# Editing a nanobody against a ketosteroid isomerase-like protein

An aspartate lies among the aromatic and aliphatic side chains of the site on this target, a ketosteroid isomerase-like protein from Bacteroidota. The binder is a 121-residue nanobody. All structures and outcomes here are computed rather than measured, and real binding may differ.

Target sequence: MSNREILEKANEAFSRGDYEGFLTYCTEDTKWTYVGDRILDGKDKVREYLANAYDESTFQINRYVESGDDLVAIGSIQLKDDRGKIVNYAFCDVWKFRDGKMAELNAFVIKN

Starting binder: EVQLVESGGRLVRTGGSLRLSCAASGFLFSRYGMGWFRQAPGKEREVVAAINRSGSSTWHADFVKGRFTISRDNAKNTVYLQMNSLKPEDTAVYYCAADRRIGPHLVYEYWGQGTQVTVSS

Modelled complex:
Amino acid sequence: MSNREILEKANEAFSRGDYEGFLTYCTEDTKWTYVGDRILDGKDKVREYLANAYDESTFQINRYVESGDDLVAIGSIQLKDDRGKIVNYAFCDVWKFRDGKMAELNAFVIKN
Amino acid sequence: EVQLVESGGRLVRTGGSLRLSCAASGFLFSRYGMGWFRQAPGKEREVVAAINRSGSSTWHADFVKGRFTISRDNAKNTVYLQMNSLKPEDTAVYYCAADRRIGPHLVYEYWGQGTQVTVSS
């Protein structure tokens, strides 16, 4: 499987609420950096983080850029706020793969 | 209307303690993660601590580990930051923010106006 196909399979797990299924595609030492925010160091920290995610997720990847072990996914997020208004965000996820698994994430999210 | 209102910031001496509060209204507080951020003059805003929606899991930046503790009380719609062993470099405006988690993405939907903390030598 290509790195893109691996990410797509992992995101299919997210779409059905299967966060443990997503984690099977991550290295044990996976490191997630939310740029300008926090670092989740290791699969256990990522699991703890994902276990508290909201079930109602709506995001789309519009474009991929792939080079070697790096895969960039660029897309959008739509959130309904507590007043029912749709708020749009753009994201850029920089994934680094190692041995066919997701080893690092650098995530950038900007409100439109 | 959505509001996050920080309070408790004031002047304290080095080595002192301070508790910040952030009162939330106008949204379903227990459905959101919360974070504390700070911004010193001439510096970029940085995350200090974060807590999940139930309060069962917390995260603290390395520069505050052992000194600061985030907590929340969902019955009171309030998130707290207990700050101990304060240093002059902790001087900043402190902001709370409410987050949503969309798959692997972290989004801060609501922000407070900030409360000033000043630590004198």

Numbering is sequential along each chain, and residues are the binder's unless marked as the target's. Each trial edits the parent sequence, the best design so far, which changes only when a variant outranks it.

## Ile102Phe + Pro104Val

Were the binder to carry Ile102Phe + Pro104Val, how would it fare? Likely worse than the parent sequence. In CDR3, Ile102 lies against target Ser57, Thr58, Phe59, Ile77 and Leu79, whereas phenylalanine misses Thr58 and Phe59. Valine at 104 trades target Phe14 and Phe59 for Phe22 and Leu105. Both edits stay hydrophobic, so shape may be the problem.

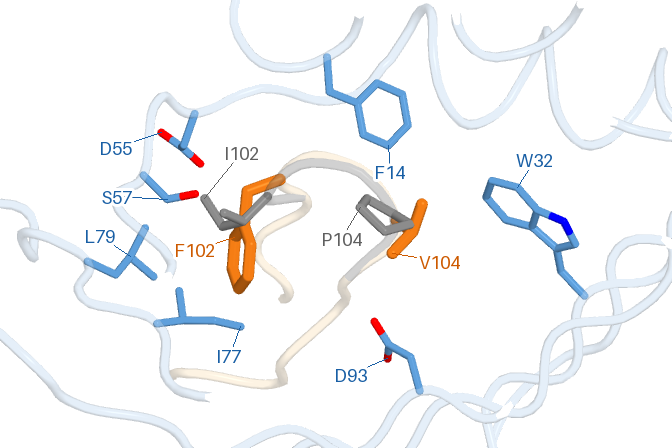
Ile102Phe + Pro104Val, with old side chains gray, new ones orange, and target residues including Phe14, Trp32 and Ile77 blue. The close-ups each come from a single predicted structure, whose polar contacts are dashed; the text goes by what most predictions agree on, which may be fewer bonds.

## Leu106Pro + Val107Ser

Leu106Pro + Val107Ser would impair recognition: true? True, and the predicted loss is large. Leu106 rests on target Tyr34 and Tyr49, and Val107 on target Leu79 and Tyr89. The variant cannot be placed reliably, but proline restricts the backbone and serine removes hydrophobic surface, either of which could unsettle CDR3.

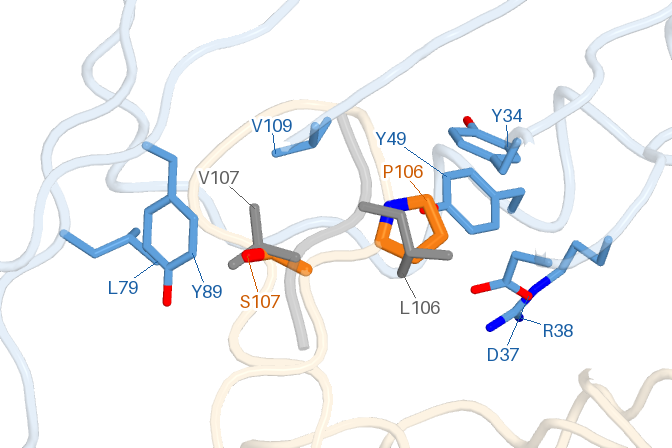
Leu106Pro + Val107Ser overlaid on the parent's pose, near target Tyr34, Tyr49 and Tyr89.

## Ser57Asn + Arg101Val

Might Ser57Asn + Arg101Val bind more poorly? No, it is predicted to bind better, and both edits carry forward. Valine keeps the packing on target Tyr49 and Ala53, gains a backbone hydrogen bond with target Asp55, and removes a positive charge near target Arg38. That may outweigh the hydrogen bond to target Glu48 lost at 57 in CDR2.

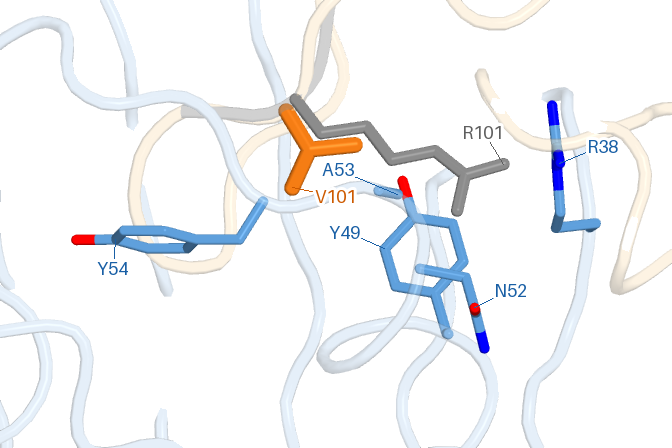
Arg101Val beside target Arg38, Tyr49 and Ala53.

## Val101Arg + Pro104Ile

Is Val101Arg + Pro104Ile expected to increase affinity? No, a decrease is expected. Arginine hydrogen-bonds to target Tyr54 but again sits near the like charge of target Arg38. Isoleucine reaches target Phe22 while giving up Phe14 and Phe59. Either repulsion or altered packing could be responsible.

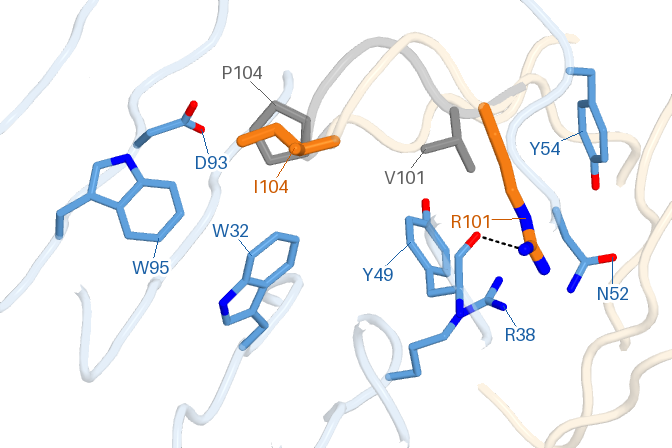
Val101Arg + Pro104Ile with target Trp32, Arg38, Tyr54 and Trp95.

## Asn57Ser + Ile102Leu

With Asn57Ser + Ile102Leu, would binding get stronger? No, it is predicted to weaken. Serine recovers its hydrogen bond to target Glu48, but leucine loses target Phe59 and Ile77, keeping only target Ser57 and Leu79. Isoleucine branches closer to the backbone, which may suit this surface better.

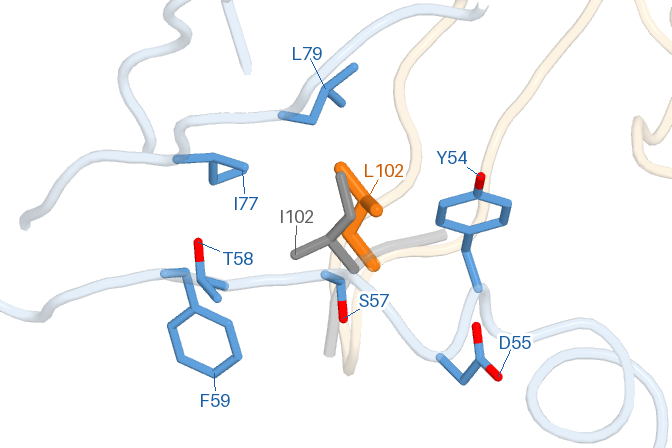
Ile102Leu among target Ser57, Phe59, Ile77 and Leu79.

## Val101Arg + Leu106Pro

How would a binder carrying Val101Arg + Leu106Pro fare? Likely far worse than the parent sequence. The edits replace a valine touching target Tyr49 and Ala53 and a leucine touching target Tyr34. No dependable arrangement emerges, though a second large loss involving Pro106 casts suspicion on the proline.

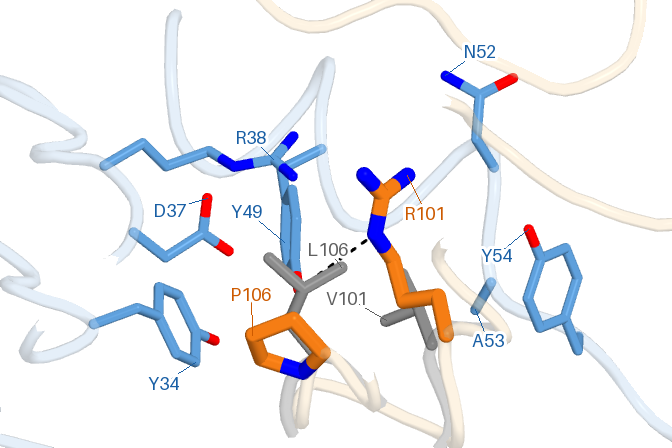
Val101Arg + Leu106Pro with target Tyr34, Arg38 and Tyr49.

## Arg100His + Gly103Arg

Is it true that Arg100His + Gly103Arg would impair recognition? Yes, severe impairment is predicted. Arg100 forms a salt bridge with target Asp55, which a shorter, mostly neutral histidine would struggle to keep. Gly103 only grazes target Phe14, Leu50, Tyr54 and Phe59, and arginine adds considerable bulk there. The variant's placement is too uncertain to show which matters.

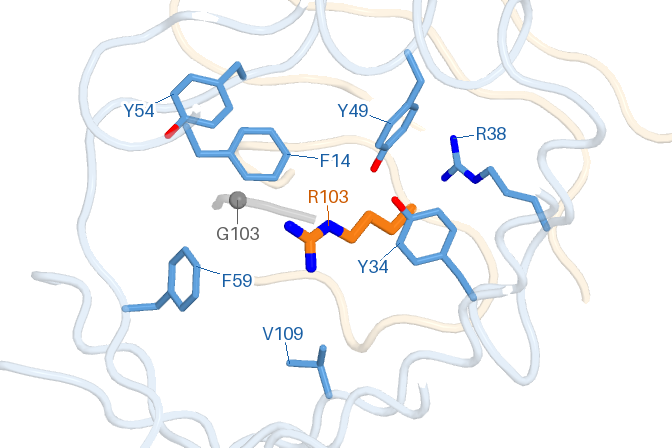
Gly103Arg overlaid on the parent's pose, near target Phe14, Tyr54 and Phe59.

## His105Tyr + Leu106Asn

Might His105Tyr + Leu106Asn bind more poorly? Yes, much poorer binding is expected. His105 hydrogen-bonds to target Asp93 amid target Phe59, Ile77, Phe91 and Val109. Tyrosine may be too large for that space, while asparagine offers target Tyr34 less hydrophobic surface. Both ideas are tentative, since the modelled complex is unreliable.

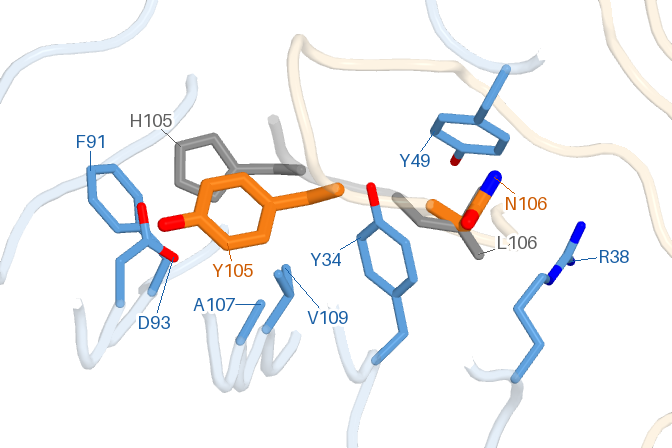
His105Tyr + Leu106Asn overlaid on the parent's pose, near target Tyr34, Phe91 and Asp93.

## Pro104Ile + Glu109Leu

Is Pro104Ile + Glu109Leu expected to increase affinity? Yes, an increase is expected, and both edits are kept. Ile104 retains target Trp32 and Trp95 and adds a backbone hydrogen bond to target Tyr49. Leu109 lies against target Leu79 and Asp81, plausibly a better setting for a neutral side chain than an acid. Ile104 earlier accompanied a loss, so its own contribution is unclear.

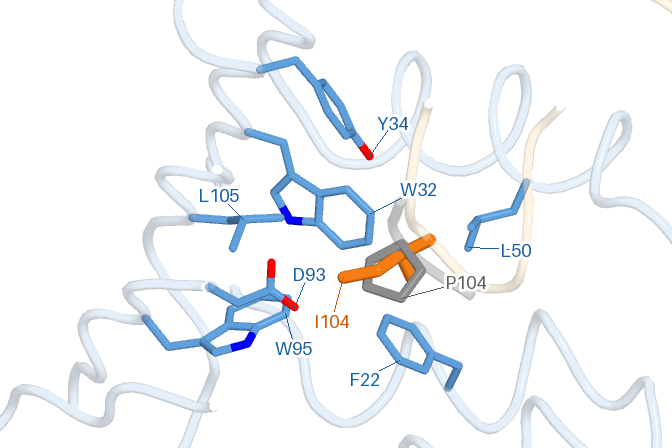
Pro104Ile among target Trp32, Tyr34 and Trp95.

## Asn57Ser + Asp99Tyr

If the binder carried Asn57Ser + Asp99Tyr, would binding strengthen? Yes, it is predicted to, and both edits enter the parent sequence. Ser57 regains its hydrogen bond to target Glu48. In CDR3, Asp99 scarcely meets target Arg38, whereas tyrosine both lies against it and hydrogen-bonds to it. Either gain could contribute.

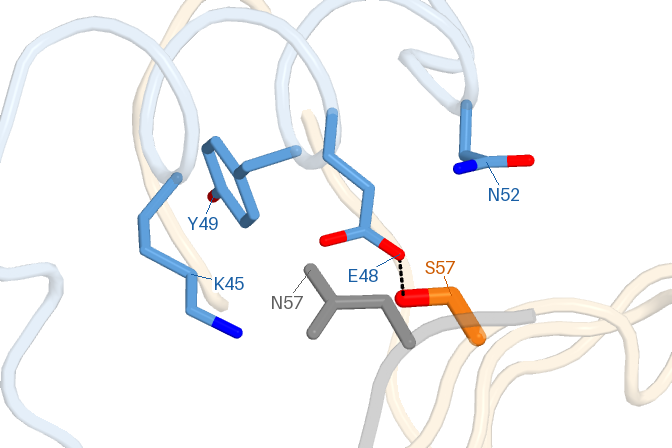
Asn57Ser beside target Glu48, Tyr49 and Asn52.

## Phe27Asn + Tyr99Glu

How would Phe27Asn + Tyr99Glu compare with the parent sequence? It is predicted to bind less well. In CDR1, asparagine loses the contact that Phe27 makes with target Asp82. Glu99 forms a salt bridge with target Arg38, but charge pairing apparently does not make up for removing two aromatic rings.

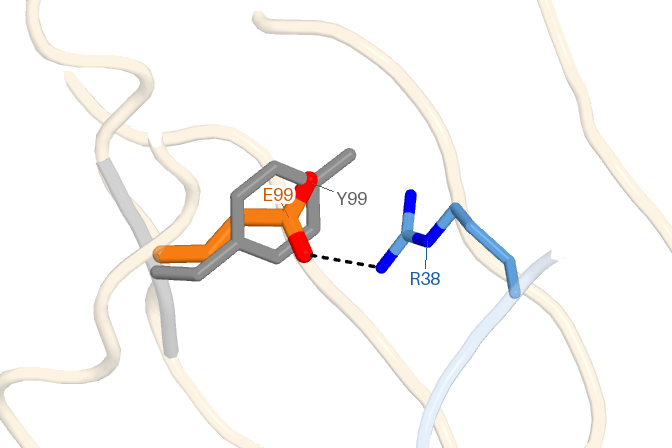
Tyr99Glu beside target Arg38.

## Tyr99Ser + Leu106Ala

Tyr99Ser + Leu106Ala would impair recognition: true? True, according to the prediction. Serine loses hold of target Arg38. Leu106 spans target Tyr34, Asp37, Arg38 and Tyr49, while alanine offers only a backbone hydrogen bond to the last of these. Both replacements seem too short to cover this patch.

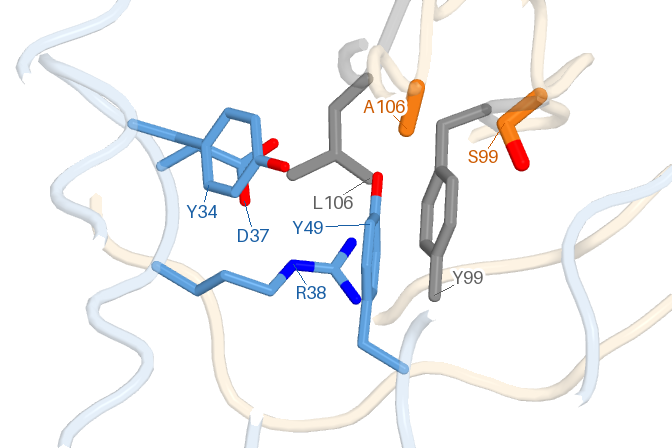
Tyr99Ser + Leu106Ala with target Tyr34, Asp37, Arg38 and Tyr49.

## Ser56Tyr + Val101Arg

Might Ser56Tyr + Val101Arg bind more poorly? No, better binding is expected, and both edits carry forward. Arg101 now hydrogen-bonds to the backbone of target Tyr49 and Asn52 and stretches along target Tyr49, Leu50 and Tyr54, beyond valine's reach. Its close approach to target Arg38 is absent, perhaps because neighbouring binder residues have changed. Position 56 in CDR2 makes no lasting contact either way, although an indirect effect is possible.

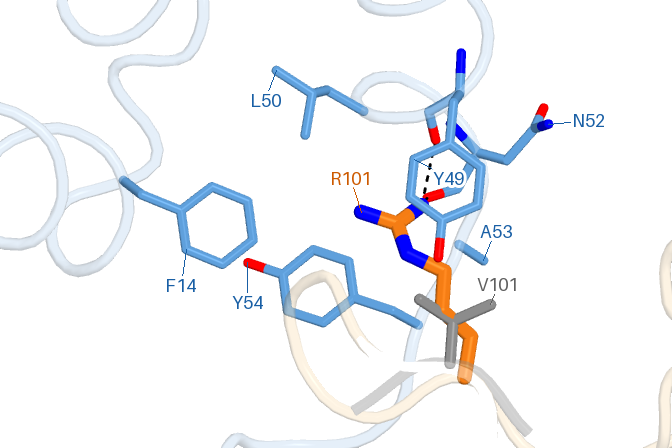
Val101Arg beside target Tyr49, Leu50, Asn52 and Tyr54.

## Phe27Lys + Arg101Leu

Should Phe27Lys + Arg101Leu increase affinity? No, a large decrease is expected. Despite its complementary charge, lysine fails to keep Phe27's contact with target Asp82. Leu101 still touches target Tyr49 and Asn52, but its hydrocarbon side chain cannot donate arginine's hydrogen bonds to their backbone. Both losses may count.

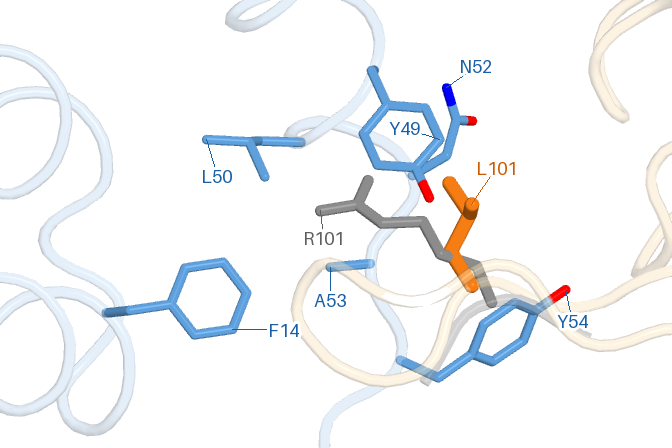
Arg101Leu beside target Tyr49, Asn52 and Ala53.

## His105Met + Val107Lys

Would His105Met + Val107Lys strengthen binding? No, it is predicted to weaken sharply. Methionine cannot reproduce histidine's hydrogen bond to target Asp93, and lysine puts a charge where valine meets target Tyr89. These are possible causes only, as the variant finds no convincing position on the target.

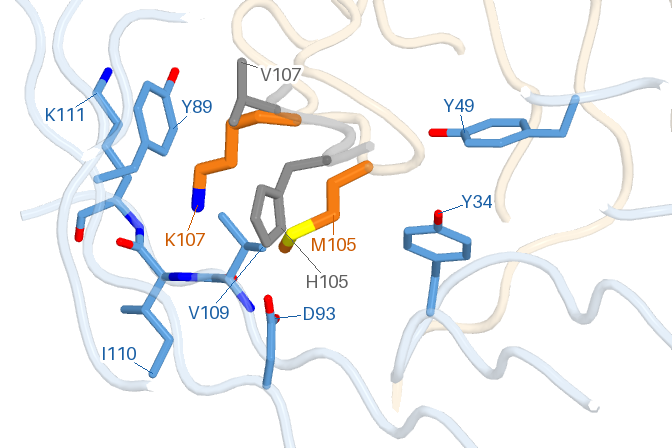
His105Met + Val107Lys overlaid on the parent's pose, near target Tyr89, Asp93 and Val109.

## Tyr99Phe + Arg101Ser

Were the binder to carry Tyr99Phe + Arg101Ser, how would it fare? Likely worse than the parent sequence. Phenylalanine touches target Arg38 but lacks the hydroxyl to hydrogen-bond with it. Serine reduces arginine's network to a contact with target Ala53, and neighbouring Arg100 loses its salt bridge to target Asp55, suggesting a wider loosening.

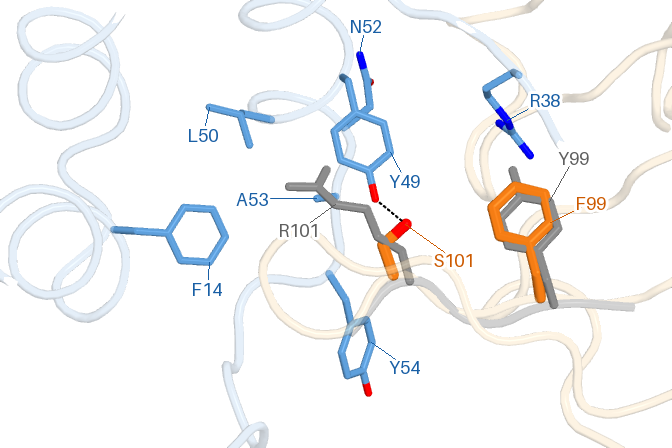
Tyr99Phe + Arg101Ser with target Arg38, Tyr49 and Ala53.

## Tyr99His + Arg100Ser

Is it true that Tyr99His + Arg100Ser would impair recognition? Yes, the computed impairment is large. His99 merely brushes target Arg38. Ser100 forfeits both the salt bridge to target Asp55 and a hydrogen bond to the backbone of target Lys80. Together with the Arg100His variant, this suggests that a long, positive side chain is valuable at 100.

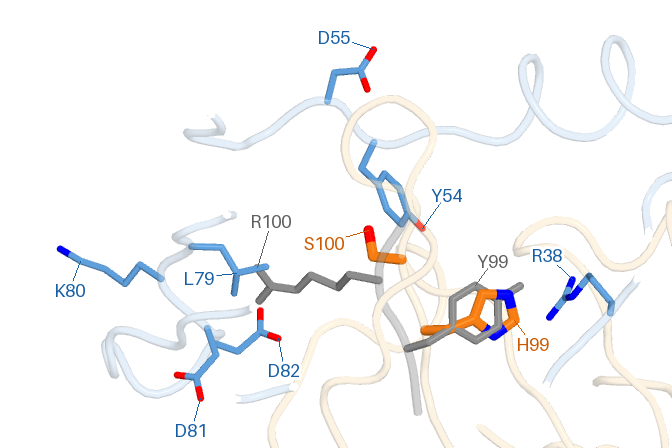
Tyr99His + Arg100Ser with target Arg38, Asp55 and Lys80.

## Tyr99Asp + Leu109Glu

Might Tyr99Asp + Leu109Glu bind more poorly? Yes, far poorer binding is expected. Asp99 forms a salt bridge with target Arg38, but Glu109 replaces leucine's packing on target Leu79 and Asp81 with a negative charge near that aspartate. Repulsion plausibly contributes, consistent with the earlier gain involving Glu109Leu.

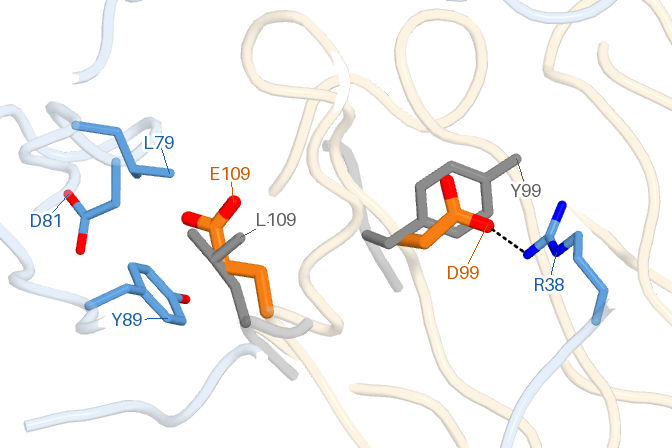
Tyr99Asp + Leu109Glu with target Arg38, Leu79 and Asp81.

## Tyr99Phe + Gly103Arg

Is Tyr99Phe + Gly103Arg expected to increase affinity? No, little change is expected, and the parent sequence stays. Phe99 loses the hydrogen bond to target Arg38. Arg103 rests on target Phe14 and Phe59 and hydrogen-bonds to target Ser15 and the backbone of target Asn11, so gains and losses may cancel. Arginine can apparently fit here, which points toward Arg100His in the earlier pairing, although that parent sequence differs.

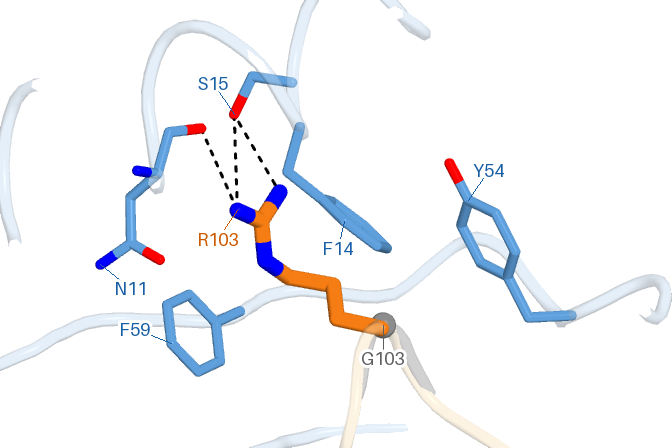
Gly103Arg among target Asn11, Phe14, Ser15 and Phe59.

## The resulting design

The best design overall carries Ser56Tyr + Asp99Tyr + Pro104Ile + Glu109Leu. It is predicted to bind far better than the start, with a confidently modelled interface.

Final sequence: EVQLVESGGRLVRTGGSLRLSCAASGFLFSRYGMGWFRQAPGKEREVVAAINRSGYSTWHADFVKGRFTISRDNAKNTVYLQMNSLKPEDTAVYYCAAYRRIGIHLVYLYWGQGTQVTVSS

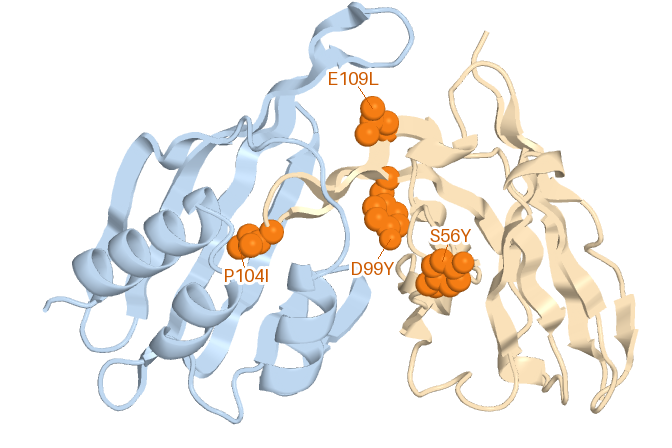
The final complex, with the target pale blue, the binder pale orange, and side chains that differ from the start as orange spheres.

## What this target wants

The predictions favor an interface carried by CDR3, although paired edits make each preference an inference. Its hydrophobic part places Ile102 on target Ile77 and Leu79, Ile104 on target Phe14 and Trp32, Leu106 on target Tyr34 and Tyr49, and Val107 on target Tyr89. Among these, His105 supplies a polar partner for target Asp93.

Around that core, they favor tyrosine at 99 for target Arg38, arginine at 100 for target Asp55, leucine at 109 beside target Asp81, and CDR1's Phe27 against target Asp82. Arginine at 101 depends on context, looking best when it reaches the backbone of target Tyr49 and Asn52 while staying clear of target Arg38. Position 103 appears to accept glycine or arginine.

The predictions disfavor proline or small or polar residues at 106, polar residues at 107, an acid at 109, a reshaped side chain at 102, and replacing Arg100 or His105. An acid at 99 can pair with target Arg38, but no variant that gains this salt bridge outranks its parent sequence.